# Editing a minibinder against a Bacillaceae nitroreductase domain-containing protein

The target is a nitroreductase domain-containing protein from Bacillaceae.

Target sequence: MSASIRDVIRERRTIRTFNNDPIEKEAIIQLLDDASWAPNHKLRQPWRLVMFYGKGNESLSEQMKNLSKQVSDEGAAKKIGKMAEKFSQSQANIIITVPKDENEMKQEEDFSAVSAFIQNFLLLAWEQEIGVLWKTGKLIHQPGFRKIAGIKEDEAIVGVLMLGKFDDVPAPKPREAIIEKLRLIEA

Starting binder, the first template: SLEEYLEELKKILEKYMYELDEIVQALLRNPTEEVIKELREILEKMEKLLKEYEEVWKEVEGGTEEDAYSDDYPDILDVKNYYEYGQRLLKKAQ

The predicted pose of the binder on its target:
Amino acid sequence: MSASIRDVIRERRTIRTFNNDPIEKEAIIQLLDDASWAPNHKLRQPWRLVMFYGKGNESLSEQMKNLSKQVSDEGAAKKIGKMAEKFSQSQANIIITVPKDENEMKQEEDFSAVSAFIQNFLLLAWEQEIGVLWKTGKLIHQPGFRKIAGIKEDEAIVGVLMLGKFDDVPAPKPREAIIEKLRLIEA
Amino acid sequence: SLEEYLEELKKILEKYMYELDEIVQALLRNPTEEVIKELREILEKMEKLLKEYEEVWKEVEGGTEEDAYSDDYPDILDVKNYYEYGQRLLKKAQ
């Protein structure tokens, strides 16, 4: 039984609490390949992916934990520690980047393309009962994290996707009526 | 504990958020004076509890936030955003 596109879009939820059920890496790679059909400017296909899985994921989590112990700012150390714990609870962690470009328009186009790619992936993962948390924010741009993840200086990090199977689906939260955000000009 | 109290406040606020949503849907269909009064009343209840939640949150958590694209958040942000939407609708209806 296959859900409609509308159903998947409306029912998909961010998942933060993963169980320990395995996800085959080949299944993830197939979903990434499918997601790569996102529209993108000039067909540049600007997304770059680093996937941490199995022992590689365990090493990522351990290195992040060690980083948290080296940071003197207690607030930052706590946040890094929480991220390390989240990585260890995930079946896979995917860092998505684009090449850096001084042309701001090209950079904006490439970030937009990656966002479209990610949304495709979120929907595909949901259809396969794979939960995803799309992390962003200041922490993922820190030099320590970039070094641990092997992210080159000429790459801009768009986000981190944390993947896992789950037992519970969060209740939906209401959205503002779209008419409140729409200016309709008919004349 | 304060953490248990925060969780209880969050549950009440989420219940109010869903009640707010029902009133909002009624308002968008037919903005009667009765519906506008209900909107004002639920928003007043939520305002008081949101202020209480934020004060206790500062004491317990120190303002920890999650940076993610998400449909919900561990703190009260999603409830607060919908409350603010309700306030904008009330202002327009008055």

Every structure and binding outcome here is computed rather than measured.

## E14Q/Y69S

The binder's Glu14, in helix 1, forms a salt bridge with target Lys173. Its loop residue Tyr69 rests against target Trp134 and Thr136, sharing a backbone hydrogen bond with Trp134. This pair of edits weakens predicted affinity, so the template stays.

Neither new residue holds a steady contact, and the binder shifts. Losing the charge pair, the loop's hydrophobic packing, or both could be responsible.

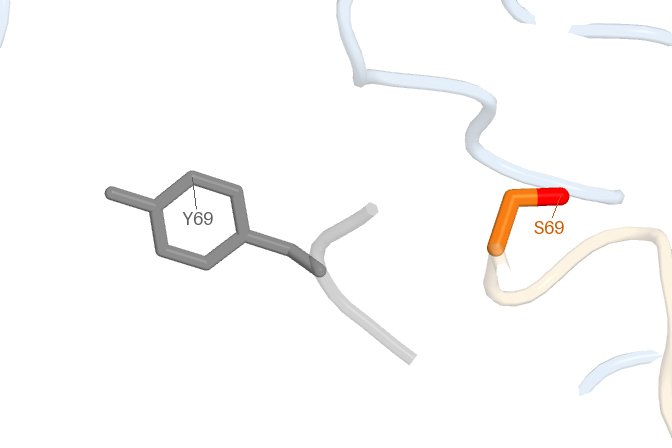
Y69S, with the old binder overlaid on the new pose: the old side chain is gray and the new one orange, while target residues, otherwise blue, are too distant to draw. These views use one predicted model apiece and draw its polar contacts as dashes; the text counts only contacts that most of the models share.

## E14D/Y69I/D72S

Glu14 and Tyr69 change again, along with binder Asp72, which touches target Lys173 and holds target Arg16 through a salt bridge and a backbone hydrogen bond. By prediction, this mutant may well bind more tightly, and it becomes the template.

Asp14 keeps the salt bridge, and Ile69 reproduces the tyrosine's contacts, so a ring seems unnecessary there. Ser72 retains the backbone bond but gives up the charge pair. Binder Ser70 gains a hydrogen bond to target Thr14, while binder Asp71 loses its bridge to target Arg175. The loop may sit better overall, though no single edit can take the credit.

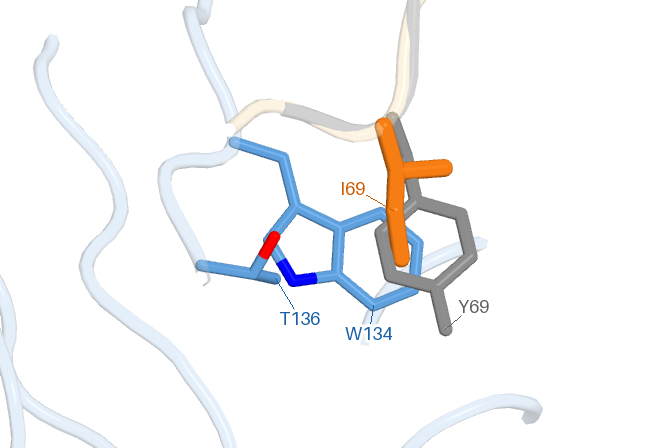
Y69I beside target Trp134 and Thr136.

## S72A/Y85L

Binder Ser72 contacts target Arg16 and Lys173. Tyr85, in binder helix 3, lies against target Glu176 and Glu180 and hydrogen-bonds to the backbone of Ala177. Predicted affinity turns out far lower.

The mutant cannot be placed reliably on the target. Leucine has no hydroxyl to replace the tyrosine's, a plausible cost, but S72A may contribute too.

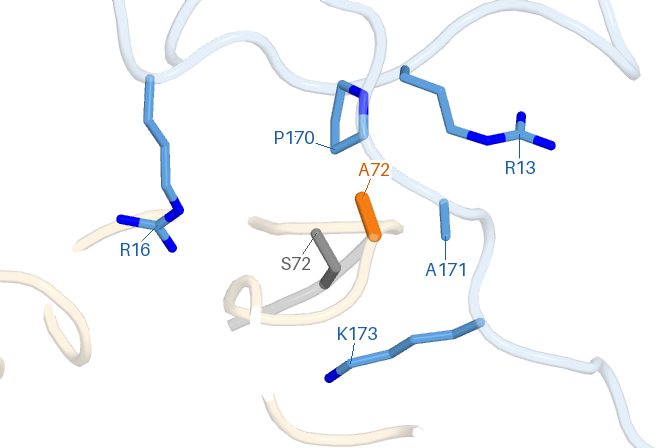
S72A with target Arg13, Arg16, Pro170, Ala171 and Lys173.

## Y85M/K92V

Tyr85 now changes alongside its helix 3 neighbor Lys92, which forms a salt bridge with target Glu180. These edits sharply weaken computed affinity.

No dependable binding arrangement emerges. Both replacements are nonpolar, which probably deprives the helix of its polar links around target Ala177 and Glu180.

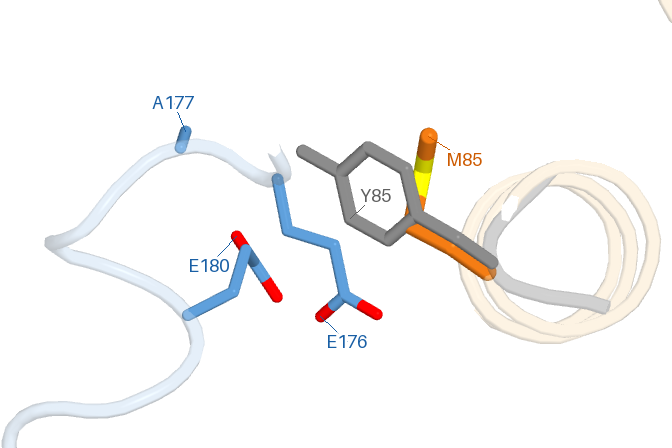
Y85M overlaid on the template's pose, near target Glu176, Ala177 and Glu180.

## D21E/Y73N

Asp21, in binder helix 1, leans on target Pro174, while loop residue Tyr73 only grazes target Arg16 and Lys173. The prediction is that this mutant may well bind less tightly than the template.

Glu21 still meets Pro174, and Asn73 brushes Arg16. Binder Asp67 loses a backbone hydrogen bond to target Lys135, while binder Asp78 gains packing against Lys173. These small changes don't clearly explain the drop.

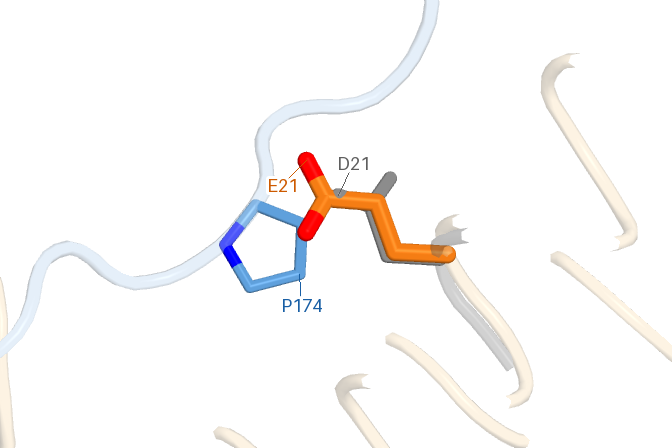
D21E next to target Pro174.

## D71S/D78E

Binder Asp71 forms a salt bridge with target Arg12, touches Arg13, and hydrogen-bonds to both the backbone and side chain of Thr14. Asp78, in binder helix 3, pairs with target Lys173. Modelled affinity comes out far lower.

The binder's placement becomes uncertain. D78E preserves charge, so I suspect the loss of the well-connected carboxylate at 71, although this mutant doesn't isolate it.

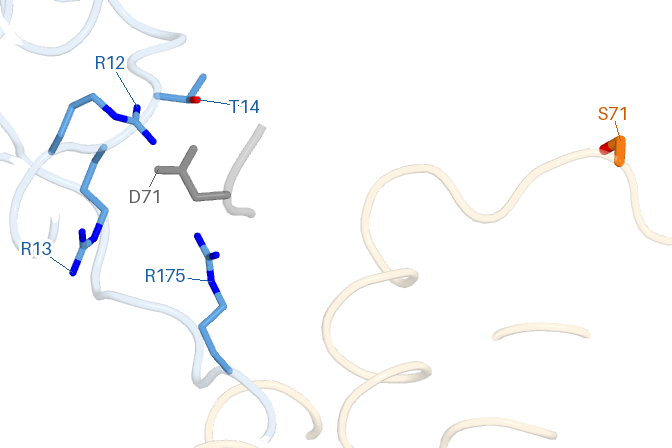
D71S overlaid on the template's pose, with target Arg12, Arg13, Thr14 and Arg175.

## L28F/E61G

Leu28, in binder helix 1, just reaches target Ala177, and binder loop residue Glu61 has no lasting target contact. Together the edits improve predicted affinity, and both carry forward into the new template.

Phe28 settles against target Ala177 and Glu180, while Gly61 stays out of contact. The larger ring probably fills space that leucine leaves open, though glycine could also help by freeing the loop.

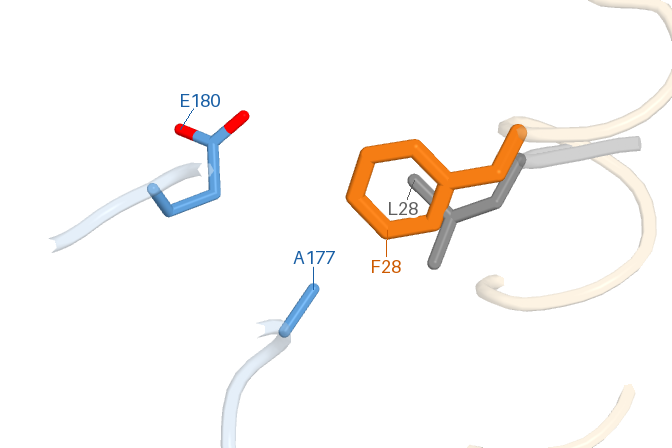
L28F beside target Ala177 and Glu180.

## I69D/S72W/P74E

In the binder loop, Ile69 contacts target Trp134 and Thr136, Ser72 meets target Arg16 and Lys173, and Pro74 rests on that same arginine. As modelled, this mutant may well bind far less tightly.

Glu74 gains a salt bridge to Arg16, but the binder shifts. Asp69 only skims target Lys79, Lys135 and Leu139, Trp72 finds no steady partner, and binder Asp14 loses its bridge to Lys173. Placing a charge at a hydrophobic contact is one likely cause, and bulk at 72 another.

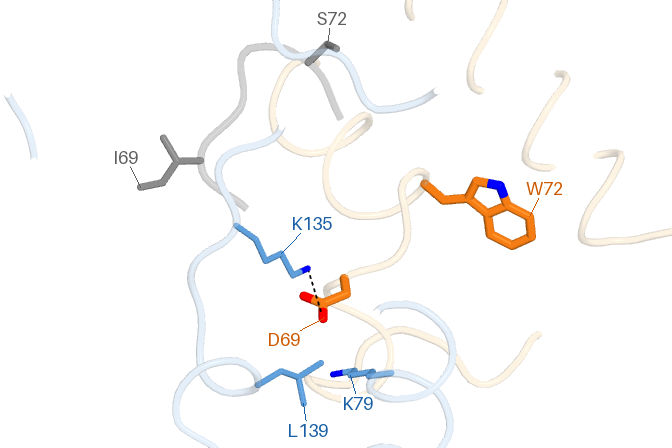
I69D/S72W, with the old binder overlaid on the new pose, near target Lys79, Lys135 and Leu139.

## Y18H/R88S

Tyr18, in binder helix 1, lies against target Pro172 and hydrogen-bonds to its backbone. Arg88, in binder helix 3, pairs with target Glu176. The edits greatly weaken predicted affinity.

His18 hardly reaches Pro172, and Ser88 makes no steady contact. Both replacements seem too short to maintain the original interactions.

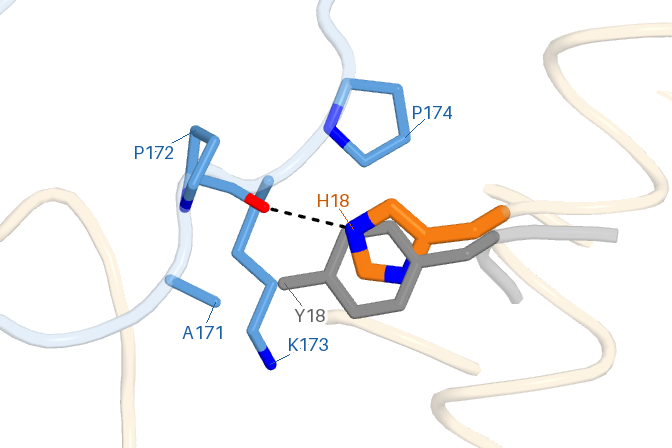
Y18H with target Ala171, Pro172, Lys173 and Pro174.

## F28Q/Y82V

Binder Phe28 covers target Ala177 and Glu180, and Tyr82, in binder helix 3, sits against target Pro174. Computed affinity turns out much lower.

Gln28 makes only glancing contact. Val82 still meets Pro174, but binder Asp14 and Met17 lose their hold on target Lys173. Removing the rings plausibly loosens the fit of both helices.

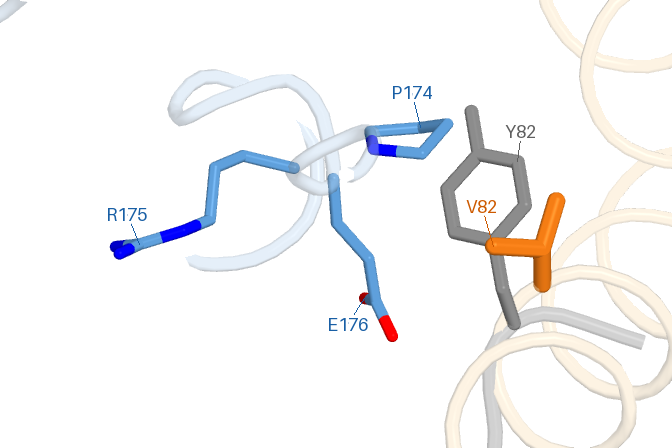
Y82V near target Pro174, Arg175 and Glu176.

## M17D/Y82M/Y85N

Met17, in binder helix 1, lies across target Lys173 and Pro174. Binder Tyr82 shares that proline, and Tyr85 engages target Glu176, Ala177 and Glu180. This mutant is expected to bind far less tightly than the template.

Its position is too uncertain to assign contacts. A charge beside the proline and the loss of both rings probably undermine the packing.

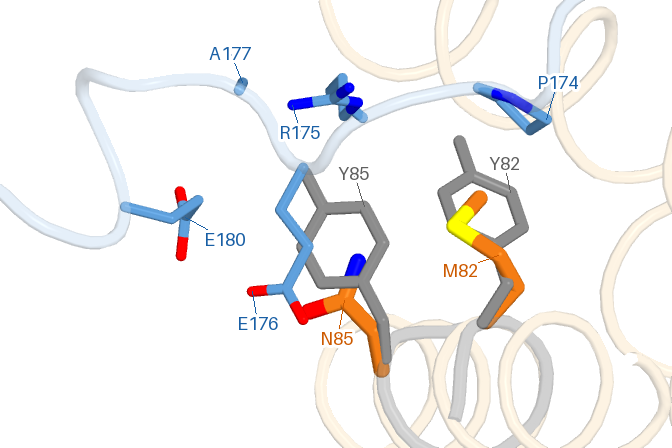
Y82M/Y85N overlaid on the template's pose, with target Pro174, Arg175, Glu176, Ala177 and Glu180.

## E66L/Y73K

Binder loop residue Glu66 lies along target Arg16 and forms a salt bridge with it, while binder Tyr73 lightly touches target Arg16 and Lys173. These edits cut predicted affinity sharply.

Leu66 merely grazes target Lys79, and Lys73 has no stable partner. The loop also loses packing against target Lys135 and Gly137, plus Ser70's hydrogen bond to target Thr14. A more positive loop likely suits this basic surface poorly.

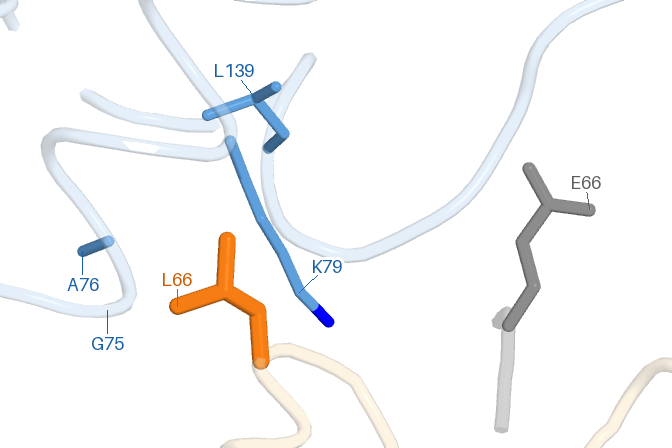
E66L, with the old binder overlaid on the new pose, near target Gly75, Ala76, Lys79 and Leu139.

## I69W/D71I/Y73D

These loop edits replace Ile69 at target Trp134 and Thr136, Asp71 at target Arg12 through Thr14, and the lightly engaged Tyr73. Predicted affinity ends up far lower.

The binder moves, leaving Trp69 against target Lys79 and neither Ile71 nor Asp73 in steady contact. Isoleucine cannot reproduce Asp71's polar network, and tryptophan may be too large for the original site.

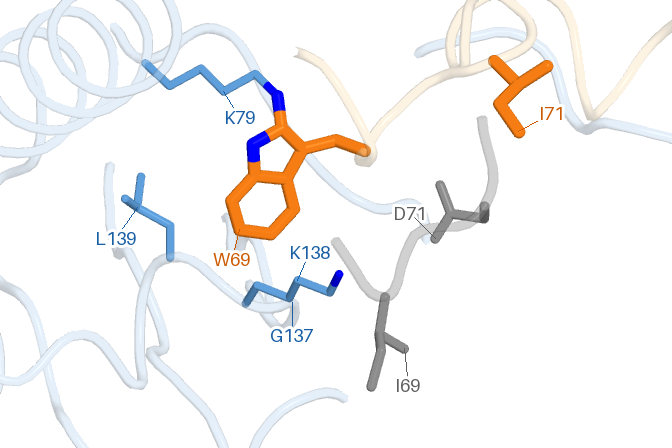
I69W/D71I, with the old binder overlaid on the new pose, near target Lys79, Gly137, Lys138 and Leu139.

## Y73D/Y85R

Binder Tyr73 sits at the fringe near target Arg16 and Lys173, while Tyr85 spans target Glu176, Ala177 and Glu180. By prediction, this mutant may well bind much less tightly.

Arg85 forms salt bridges with both glutamates but lacks the hydrogen bond to Ala177. Binder Phe28 also loses its packing against Ala177, as does binder Glu66 against Arg16. The new charge pairs apparently cannot offset the loss of one or both tyrosines.

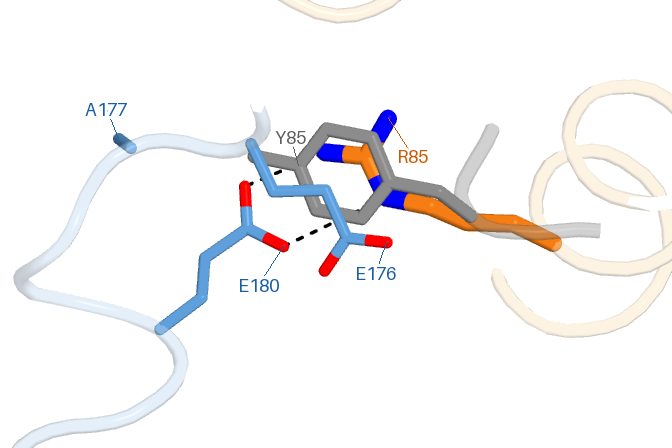
Y85R with target Glu176, Ala177 and Glu180.

## E66K/S70N

Binder Glu66 pairs with target Arg16, and binder Ser70 hydrogen-bonds to target Thr14 and Arg16. Modelled affinity turns out far lower.

Neither replacement keeps a steady contact, the pose changes, and binder Asp67 loses its backbone bond to target Thr136. Arg16 probably repels Lys66, and asparagine may not fit where serine does.

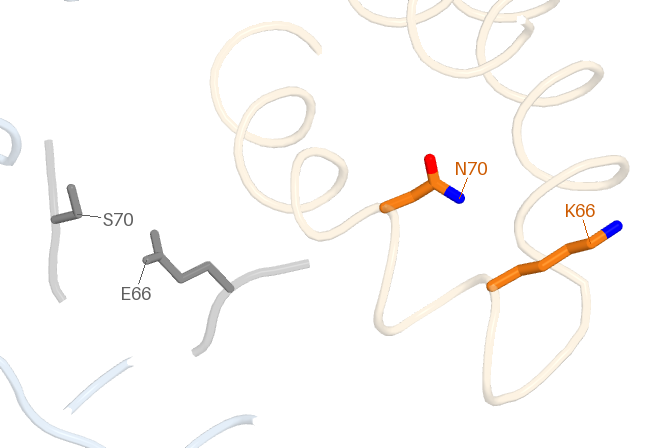
E66K/S70N, with the old binder overlaid on the new pose and no target residue near enough to draw.

## I69V/S72H

Binder Ile69 rests against target Trp134 and Thr136, and Ser72 contacts target Arg16 and Lys173. The edits leave predicted affinity about as is, so the template stays.

Val69 keeps its Trp134 contacts but loses Thr136. His72 preserves the serine's contacts, adds another hydrogen bond to Arg16 and reaches target Thr14 and Pro170. Binder Thr64 also gains a hydrogen bond to target Lys79. The gains and the loss may cancel.

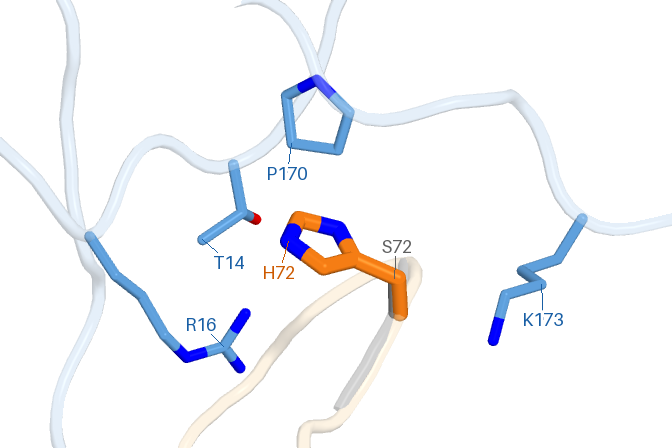
S72H among target Thr14, Arg16, Pro170 and Lys173.

## F28R/Y73V/L89F

Binder Phe28 covers target Ala177 and Glu180, Leu89 in binder helix 3 also meets Glu180, and Tyr73 skirts target Arg16 and Lys173. This mutant is predicted to bind far less tightly.

Arg28 forms a salt bridge with Glu180, but Phe89 scarcely reaches that residue and Val73 only brushes Arg16. Binder Ser70 loses its hydrogen bond to target Thr14. Again, a charge pair may be a poor trade for close packing.

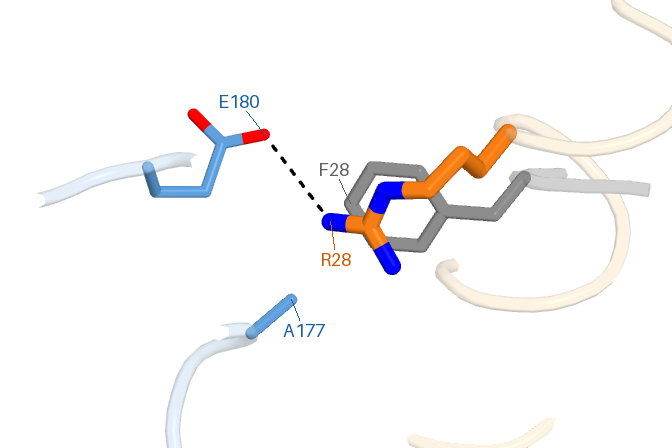
F28R beside target Ala177 and Glu180.

## The best design and what this target wants

The best design carries E14D/L28F/E61G/Y69I/D72S. It is predicted to bind far better than the start, with a confidently modelled interface.

Final sequence: SLEEYLEELKKILDKYMYELDEIVQALFRNPTEEVIKELREILEKMEKLLKEYEEVWKEVGGGTEEDAISDSYPDILDVKNYYEYGQRLLKKAQ

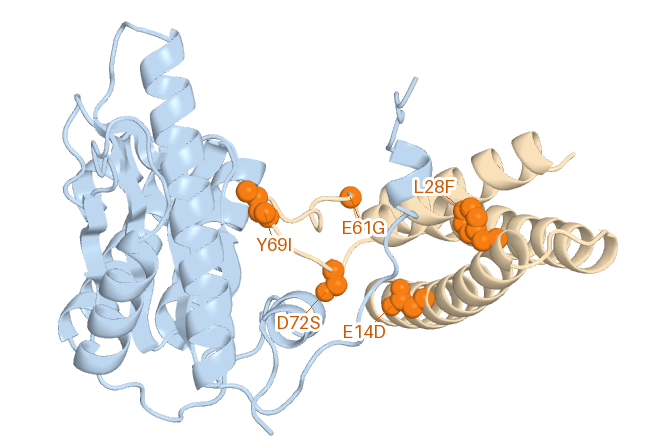
The final complex, with the target pale blue, the binder pale orange, and side chains that differ from the start as orange spheres.

Because every mutant combines edits, preferences at single positions are inferences.

In the binder loop, the predictions favor acidic Glu66 and Asp71 facing target Arg16 and Arg12, with the small hydroxyl side chain of Ser70 at target Thr14. Position 69 suits a medium-sized hydrophobic residue that preserves the backbone bond to target Trp134. Position 72 accommodates serine or histidine.

On the binder helices, they favor acids at 14 and 78 for target Lys173, and Met17, Tyr18 and Tyr82 around target Pro172 and Pro174. Aromatic Phe28 and Tyr85 cover the target's Glu176 to Glu180 stretch, with binder Arg88 and Lys92 supplying the salt bridges.

The predictions argue against making the loop more positive, putting a small polar residue at 69, or exchanging the helices' interface rings for smaller or charged side chains. They also favor keeping binder Tyr73: every mutant replacing it fares worse, although its faint contacts don't explain why and the accompanying edits may be responsible.